A binder to this HPr family phosphocarrier protein from Paraburkholderia faced a mixed surface: a largely helical patch of leucine, alanine, valine and isoleucine, interspersed with two arginines and an aspartate. Covering nonpolar groups releases ordered water, but covering charges strips away water that they hold tightly.

Target sequence: MENHRGLDAQEAARFALAASAFSSDIVCVANGRTVNGKDVMSVMSLRARRDTPVRILATGPDECAAVRILSDVLRASGNRSTQDASSHIQ

Starting nanobody: EVQLVESGGGVVQPGGSLRLSCAASGFTSSILVMYWYRQAAGIERELIASINSKGTKFYVDSVKGRFTISRDNSENTMYLQMNSLRAEDTGLYYCAALLINPSNTASFYWGQGTLVTVSS

A model of the two together, with the target as the first chain:
Amino acid sequence: MENHRGLDAQEAARFALAASAFSSDIVCVANGRTVNGKDVMSVMSLRARRDTPVRILATGPDECAAVRILSDVLRASGNRSTQDASSHIQ
Amino acid sequence: EVQLVESGGGVVQPGGSLRLSCAASGFTSSILVMYWYRQAAGIERELIASINSKGTKFYVDSVKGRFTISRDNSENTMYLQMNSLRAEDTGLYYCAALLINPSNTASFYWGQGTLVTVSS
């Protein structure tokens, strides 16, 4: 039974601290919730499971790098579903 | 090649203090986050503290107020000041780092660990 694994306290802390290193605003969307990706408790509140789609939205000067790297961080945490956010810079 | 080398482990009495160091070398890009993990006998490694490149820190509840993480970006060295040590803090302490690769992907690197023993 692995349905409740995902962004637990350890994985949420790993993600949020990486997200906090970027200047861009980081927003995570999953399970009908939209949260600040730089806040550990907020990321935990998503209750994302291993197969839950998680969208990362980044807005700011480093938004492209943020989306790419944070997607890799989620993938390393065992979440297989990530969705890139649109960048304001093309 | 990326290397993380921990130092500062040892034997200390309960209530004592230790300062761990982690020196990072062999990388060509920025270290995004550095972490301290610990592993007690028979238990998987657990994250206990971390610090990112902007100085943002995280601590698990069991070490808050007793441990202080810091980072010297000019020397690529992270420190963990451990005060008010308890027997439960005994374990192997690992440094870890999240780096940005040239391909704009992330890689996670581990040190080899330094042993901390808290015993009366």
């Amino acid at each position: 039974m692995e349905n409740h694994r995902g962004l637990d306290a350890q994985e949420a802390a790993r993600f949020a601290l990486a997200a906090s290193a970027f200047s861009s605003d980081i927003v995570c969307v999953a399970n009908g919730r939209t949260v600040n990706g730089k806040d550990v408790m907020s990321v935990m509140s998503l209750r994302a499971r291993r197969d839950t789609p998680v969208r990362i939205l980044a807005t700011g000067p480093d938004e492209c790098a943020a989306v790419r790297i944070l997607s890799d961080v989620l993938r390393a945490s065992g979440n297989r579903s990530t969705q890139d956010a649109s960048s304001h810079i093309q | 090649e990326v290397q993380l080398v921990e130092s500062g482990g040892g034997v200390v009495q309960p209530g004592g203090s230790l300062r761990l160091s982690c020196a990072a070398s062999g990388f060509t890009s920025s270290i995004l986050v550095m972490y301290w993990y610990r592993q007690a006998a028979g238990i998987e490694r657990e994250l206990i503290a971390s610090i990112n490149s902007k100085g943002t820190k995280f601590y698990v509840d069991s070490v808050k107020g007793r441990f202080t993480i810091s980072r010297d970006n000019s020397e690529n060295t992270m420190y963990l000041q451990m005060n008010s040590l308890r027997a439960e803090d005994t374990g192997l302490y690992y440094c870890a780092a999240l780096l940005i690769n040239p391909s704009n992907t992330a890689s996670f690197y581990w040190g080899q660990g330094t042993l901390v023993t808290v015993s009366s």

All structures and binding effects described here were computed, not measured. Numbering runs sequentially along each chain, and residues belong to the nanobody unless marked as the target's.

At the start, the binding loops CDR1 and CDR2 gathered around target Leu17, Ala18 and Ala21, while CDR3 reached target Arg14, Ile69, Asp72 and Val73. Each step applied script-chosen swaps to the best design so far, called the reference.

## Step 1: Positions 54 and 56

Before p.Lys54Thr + p.Thr56Ile, Lys54 lay against target Ala21 and Phe22, and Thr56 against target Leu17 and Ser20. Under these swaps, the predicted interface became weaker. No reliable pose emerged, though threonine may have lacked the reach of lysine's long aliphatic stem.

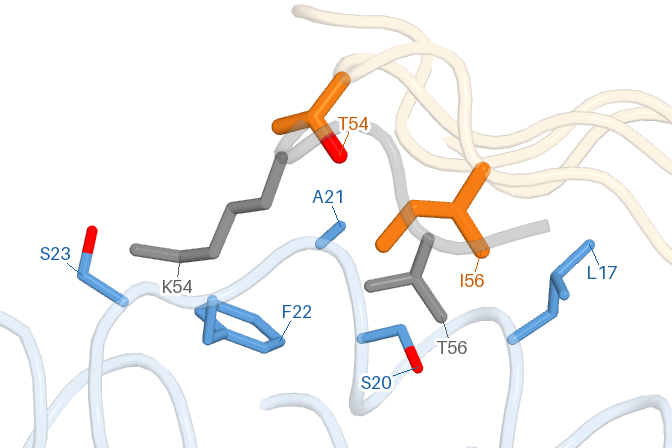
The swaps p.Lys54Thr + p.Thr56Ile near target Leu17, Ser20 and Ala21, with old side chains gray, new ones orange and target residues blue. The close-ups each come from a single predicted structure, whose polar contacts are dashed; a bond that most other predictions lack is treated as absent in the text.

## Step 2: Positions 56 and 108

The pair p.Thr56Ile + p.Phe108Asp replaced the same threonine and a ring resting on target Arg14. Its computed effect on binding was favorable, and it became the reference. Ile56 kept threonine's partners, while Asp108 formed a salt bridge with target Arg14. Charge pairing plausibly helped, although neither swap was tested alone.

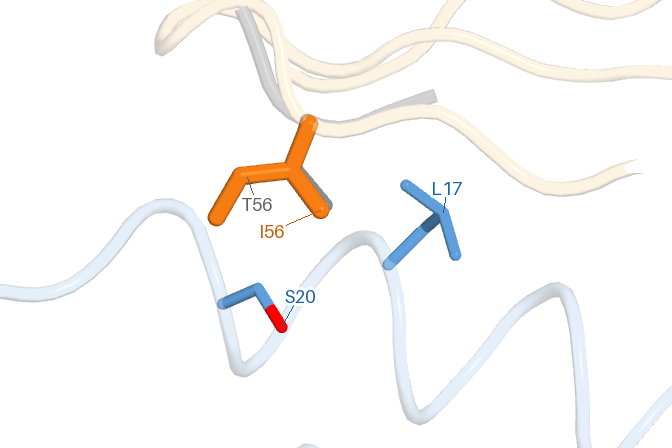
The swap p.Thr56Ile beside target Leu17 and Ser20.

## Step 3: Positions 33, 51 and 108

Next came p.Val33Phe + p.Ile51Phe + p.Asp108Glu. Val33 had covered target Leu17 and Ala18, Ile51 had grazed that leucine, and Asp108 had held the salt bridge. Against the reference, predicted binding was far weaker. The variant could not be placed reliably; crowding by the rings and a misaligned, longer acid were both possible causes.

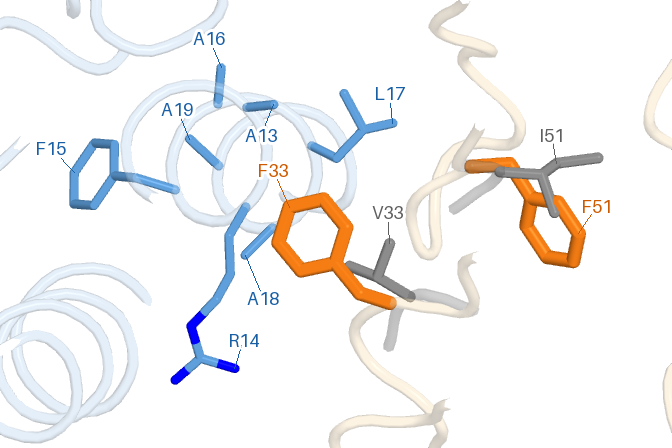
The swaps p.Val33Phe + p.Ile51Phe, laid onto the reference pose near target Leu17 and Ala18.

## Step 4: Position 98

The swap p.Leu98Phe enlarged a residue that only brushed target Arg14, Ala18 and Val73. The modelled interface became far weaker, with no dependable pose. Light contact apparently did not mean room for a rigid ring.

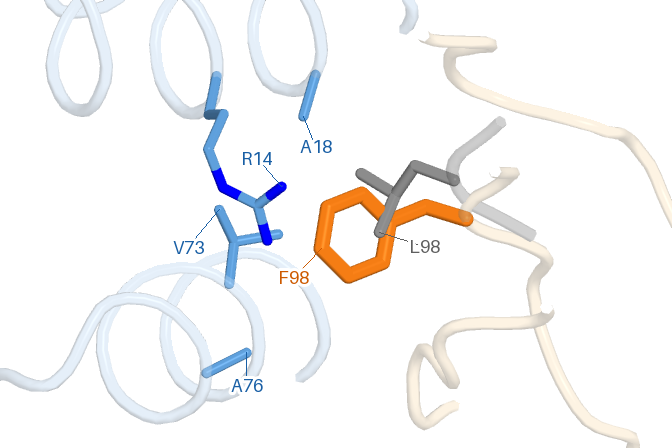
The swap p.Leu98Phe among target Arg14, Ala18, Val73 and Ala76.

## Step 5: Positions 35, 51 and 54

With p.Tyr35Lys + p.Ile51Leu + p.Lys54Ile, the outgoing residues had respectively leaned on target Arg14, skimmed target Leu17 and covered target Ala21. The predicted effect was strongly unfavorable, and the binding geometry uncertain. Lys35 may have repelled the arginine, but its share could not be separated.

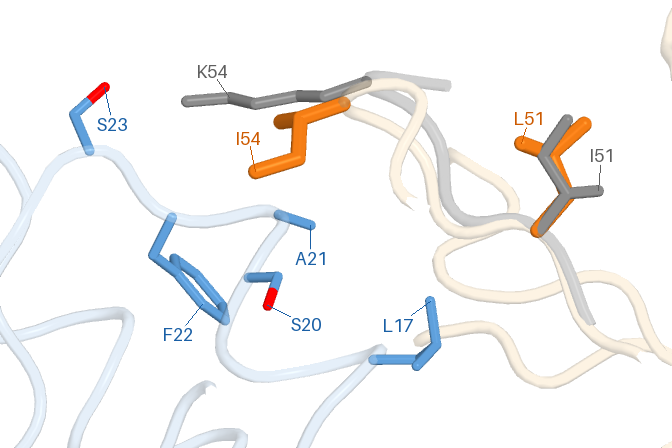
The swaps p.Ile51Leu + p.Lys54Ile, laid onto the reference pose near target Leu17 and Ala21.

## Step 6: Position 52

Before p.Asn52Ser, asparagine touched target Leu17 and Ala21 and hydrogen-bonded to that leucine's backbone. Compared with the reference, expected binding was far weaker. No trustworthy pose resulted, but the shorter serine probably could not reach the backbone. Hydrogen bonds demand suitable distance as well as polarity.

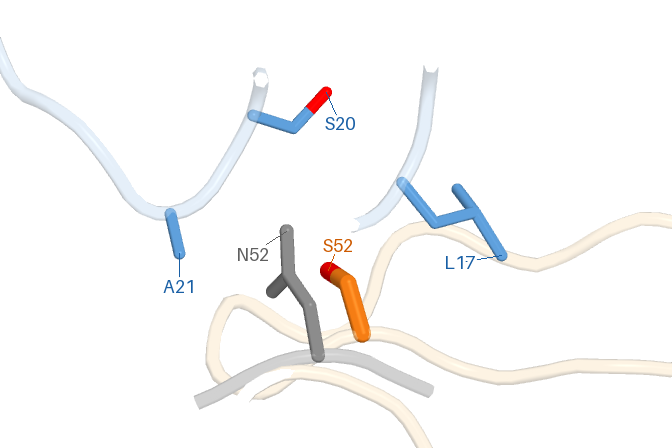
The swap p.Asn52Ser beside target Leu17, Ser20 and Ala21.

## Step 7: Position 105

The swap p.Thr105Asp changed a residue resting on target Asp72. The predicted interface became neither stronger nor weaker, so the reference stayed. Asp105 only grazed target Ile69 and Asp72, and Ile56 lost contact with target Leu17. Loose contact perhaps limited repulsion between the acids.

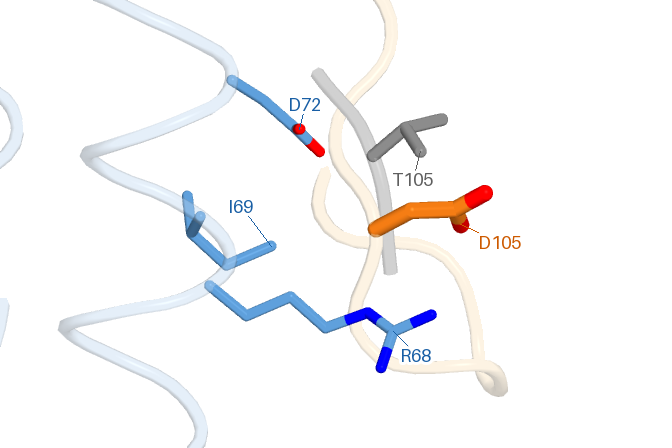
The swap p.Thr105Asp near target Arg68, Ile69 and Asp72.

## Step 8: Positions 53, 56 and 106

Before p.Ser53Leu + p.Ile56Lys + p.Ala106Glu, Ser53 skimmed target Ala21, Ile56 met target Leu17 and Ser20, and Ala106's backbone hydrogen-bonded to target Asp72. The computed effect was unfavorable. Without a reliable pose, repulsion between Glu106 and that aspartate remained only a possibility.

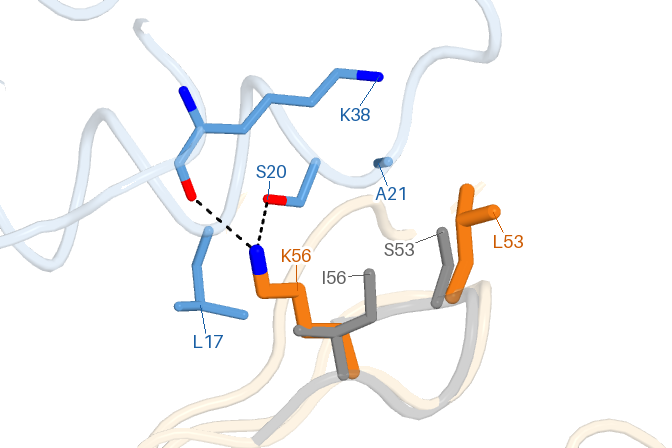
The swaps p.Ser53Leu + p.Ile56Lys near target Leu17, Ser20 and Ala21.

## Step 9: Positions 56 and 58

The pair p.Ile56Thr + p.Phe58Tyr replaced that isoleucine and a ring covering target Ala13, Leu17 and Val40. Predicted binding was about equivalent to the reference, which was retained. Tyr58 kept all three partners, and Thr56 touched target Leu17. This hinted that Asp108 had mattered more than Ile56 in step 2.

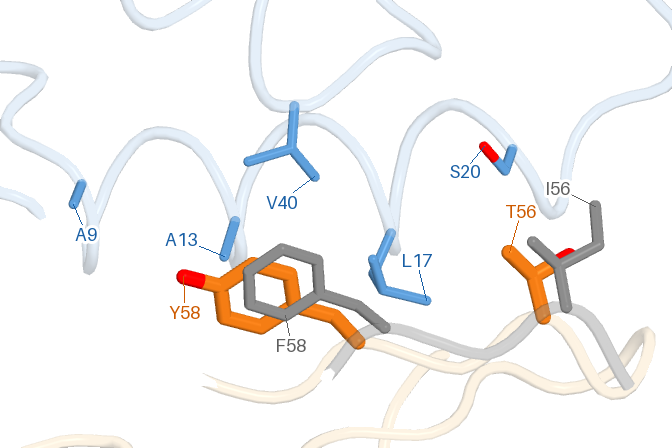
The swaps p.Ile56Thr + p.Phe58Tyr beside target Ala13, Leu17, Ser20 and Val40.

## Step 10: Position 100

The swap p.Ile100Leu moved a branch in the side chain touching target Ile69. The modelled interface became weaker. Leu100 kept that partner, but Leu32 lost contact with target Ala18 and Ala21, suggesting that altered branching shifted how the nanobody sat.

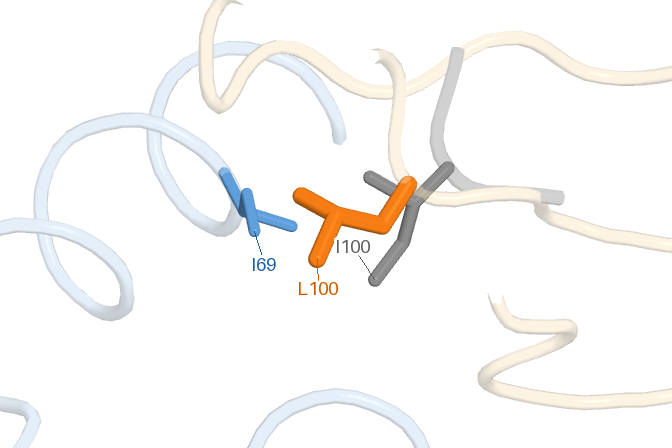
The swap p.Ile100Leu beside target Ile69.

## Step 11: Positions 50 and 106

Before p.Ser50Asp + p.Ala106Leu, Ser50 lightly touched target Leu17, and Ala106 made its backbone bond to target Asp72. The predicted effect was strongly unfavorable, leaving no credible pose. Burying a charge beside the target's leucine or crowding the backbone bond could each have been costly.

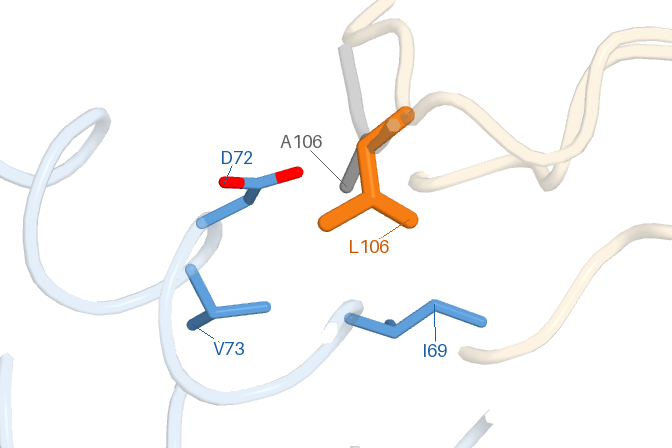
The swap p.Ala106Leu near target Ile69, Asp72 and Val73.

## Step 12: Positions 100 and 108

The pair p.Ile100Leu + p.Asp108Phe changed the partners of target Ile69 and Arg14. Against the reference, computed binding was far weaker, and the new contacts were unresolved. The drop exceeded that of Leu100 alone, consistent with a further cost from removing the salt bridge.

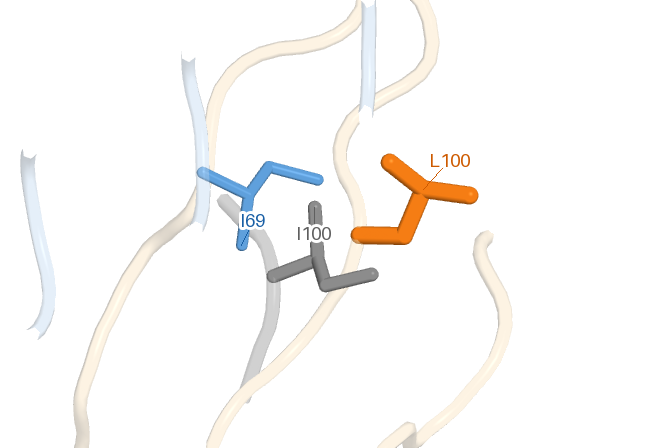
The swap p.Ile100Leu with target Ile69.

## Step 13: Position 101

The swap p.Asn101Tyr altered a CDR3 residue with no lasting target contact. The predicted interface became far stronger, making this the reference. Tyr101 had no steady partner on the target either, but Asn104 now rested against target Arg68. Direct contacts did not explain so large a gain; tyrosine may have stabilized a useful loop shape.

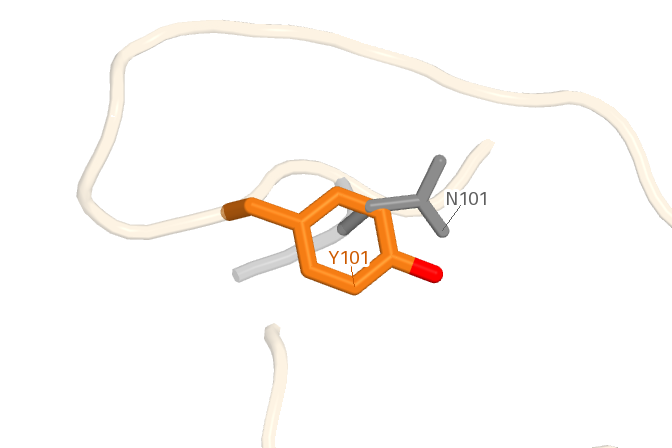
The swap p.Asn101Tyr, with no target residue close enough to draw.

## Step 14: Positions 98 and 105

Before p.Leu98Val + p.Thr105Asn, Leu98 brushed target Ala18 and Val73, and Thr105 brushed target Ile69 and Asp72. The computed effect was essentially null, and the reference stood. Both replacements touched only lightly. Tyr35 gained a hydrogen bond to the backbone of target Arg14 while Val33 lost contact with target Leu17, changes that perhaps cancelled.

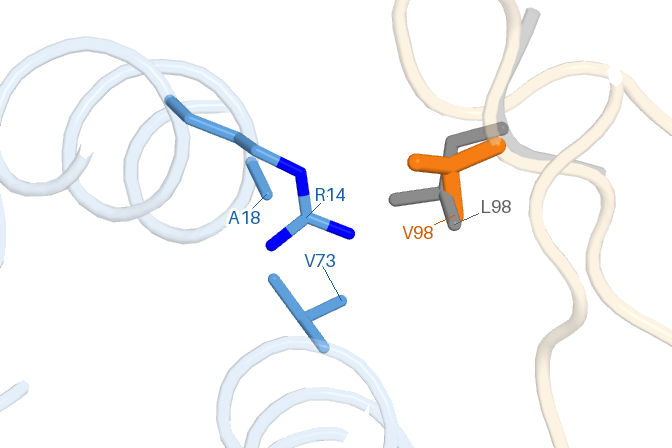
The swap p.Leu98Val near target Arg14, Ala18 and Val73.

## Step 15: Positions 58, 99 and 104

Next came p.Phe58Tyr + p.Leu99Ile + p.Asn104Asp. Phe58 had covered target Ala13, Leu17 and Val40, Leu99 had lacked steady target contact, and Asn104 had met target Ala65 and Arg68. Predicted binding was stronger than the reference's, and all three swaps were carried forward. Their partners stayed the same, but Asp104 added a salt bridge to target Arg68. That was the likeliest contributor, though it was never isolated.

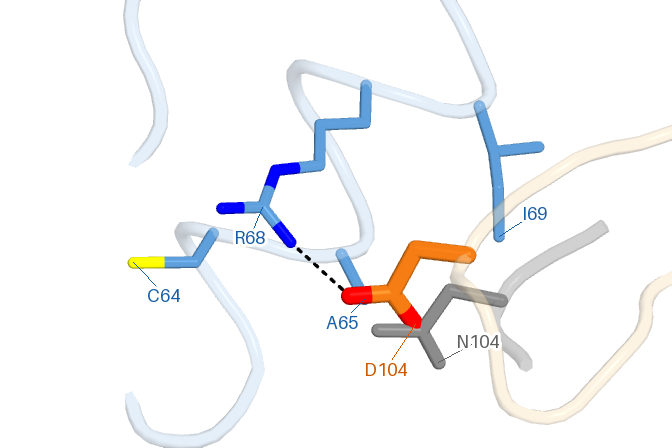
The swap p.Asn104Asp beside target Ala65 and Arg68.

## Step 16: Position 98

The swap p.Leu98Phe returned in the altered CDR3, where leucine grazed target Ala18 and Val73. The modelled interface became weaker. Yet Phe98 contacted target Arg14, Val73 and Ala76, and both Tyr35 and Tyr37 gained hydrogen bonds to that arginine. These contacts did not explain the loss; strain may have outweighed them.

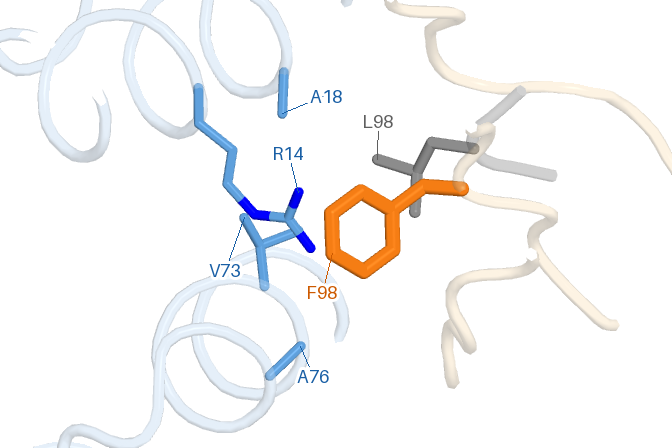
The swap p.Leu98Phe near target Arg14, Val73 and Ala76.

## Step 17: Positions 58, 108 and 109

The set p.Tyr58Phe + p.Asp108Tyr + p.Tyr109Val changed the ring over target Ala13, Leu17 and Val40, the acid paired with target Arg14, and a residue without steady target contact. Its predicted effect was unfavorable. Phe58 kept its partners, Val109 stayed unengaged, and Leu98 settled against target Val73. Tyr108 touched target Arg14 and Ala76, but its hydrogen bond to the arginine probably could not replace a salt bridge.

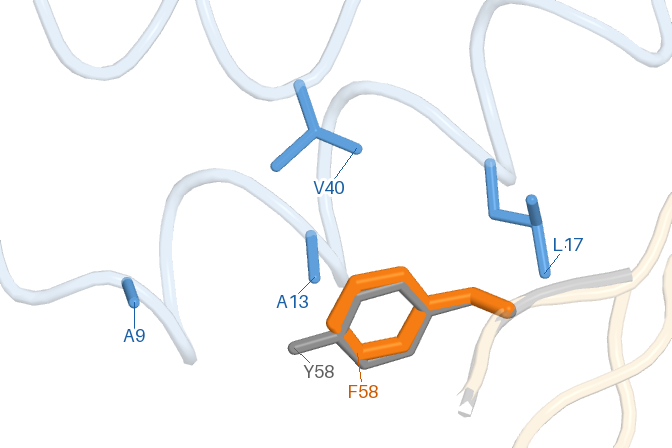
The swap p.Tyr58Phe beside target Ala13, Leu17 and Val40.

## Step 18: Position 100

The swap p.Ile100Val shortened the side chain on target Ile69. Expected binding was about equivalent to the reference, which stayed. Val100 kept the contact, and Tyr37 gained a hydrogen bond to target Arg14. Valine shares isoleucine's beta branching, perhaps explaining why it fared better than leucine.

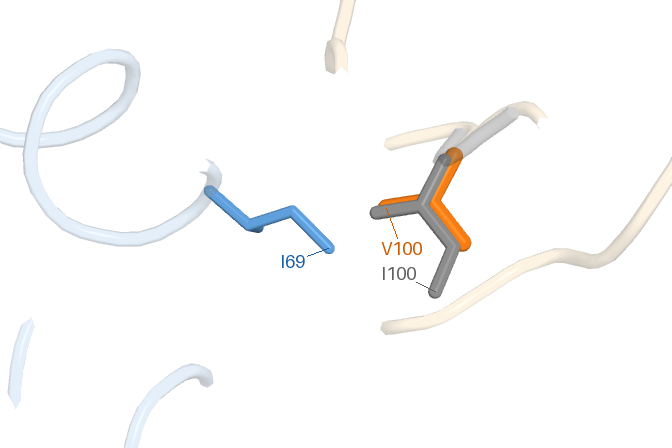
The swap p.Ile100Val beside target Ile69.

## What this target wanted

The best design came from step 15 and was predicted to bind far better than the start. It carried p.Thr56Ile + p.Phe58Tyr + p.Leu99Ile + p.Asn101Tyr + p.Asn104Asp + p.Phe108Asp.

Final sequence: EVQLVESGGGVVQPGGSLRLSCAASGFTSSILVMYWYRQAAGIERELIASINSKGIKYYVDSVKGRFTISRDNSENTMYLQMNSLRAEDTGLYYCAALIIYPSDTASDYWGQGTLVTVSS

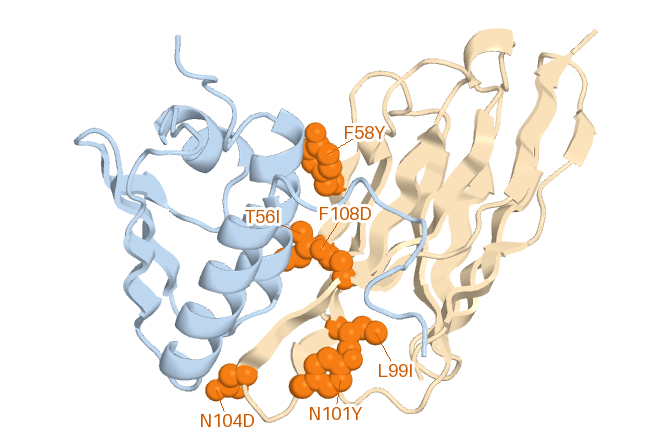
The final complex, with the target pale blue, the nanobody pale orange and side chains that differ from the start as orange spheres.

The predictions favored a closely fitted nonpolar center: Leu32, Val33 and the Lys54 side chain around target Leu17, Ala18 and Ala21, either phenylalanine or tyrosine at 58, and a beta-branched residue at 100 against target Ile69. Asn52 hydrogen-bonded to the target's backbone, while the backbones of Leu47 and Ala106 engaged target Gln10 and Asp72.

Around that center, they favored designs with aspartates at 108 and 104, facing target Arg14 and Arg68. Tyrosine at 101 gave the clearest single gain, apparently indirectly.

The predictions argued against serine at 52, phenylalanine at 98 and leucine at 100. Less certainly, because those swaps came in groups, they disfavored bulk at 33 or 106, new charges at 35 or 50, and replacing Lys54 or Asp108.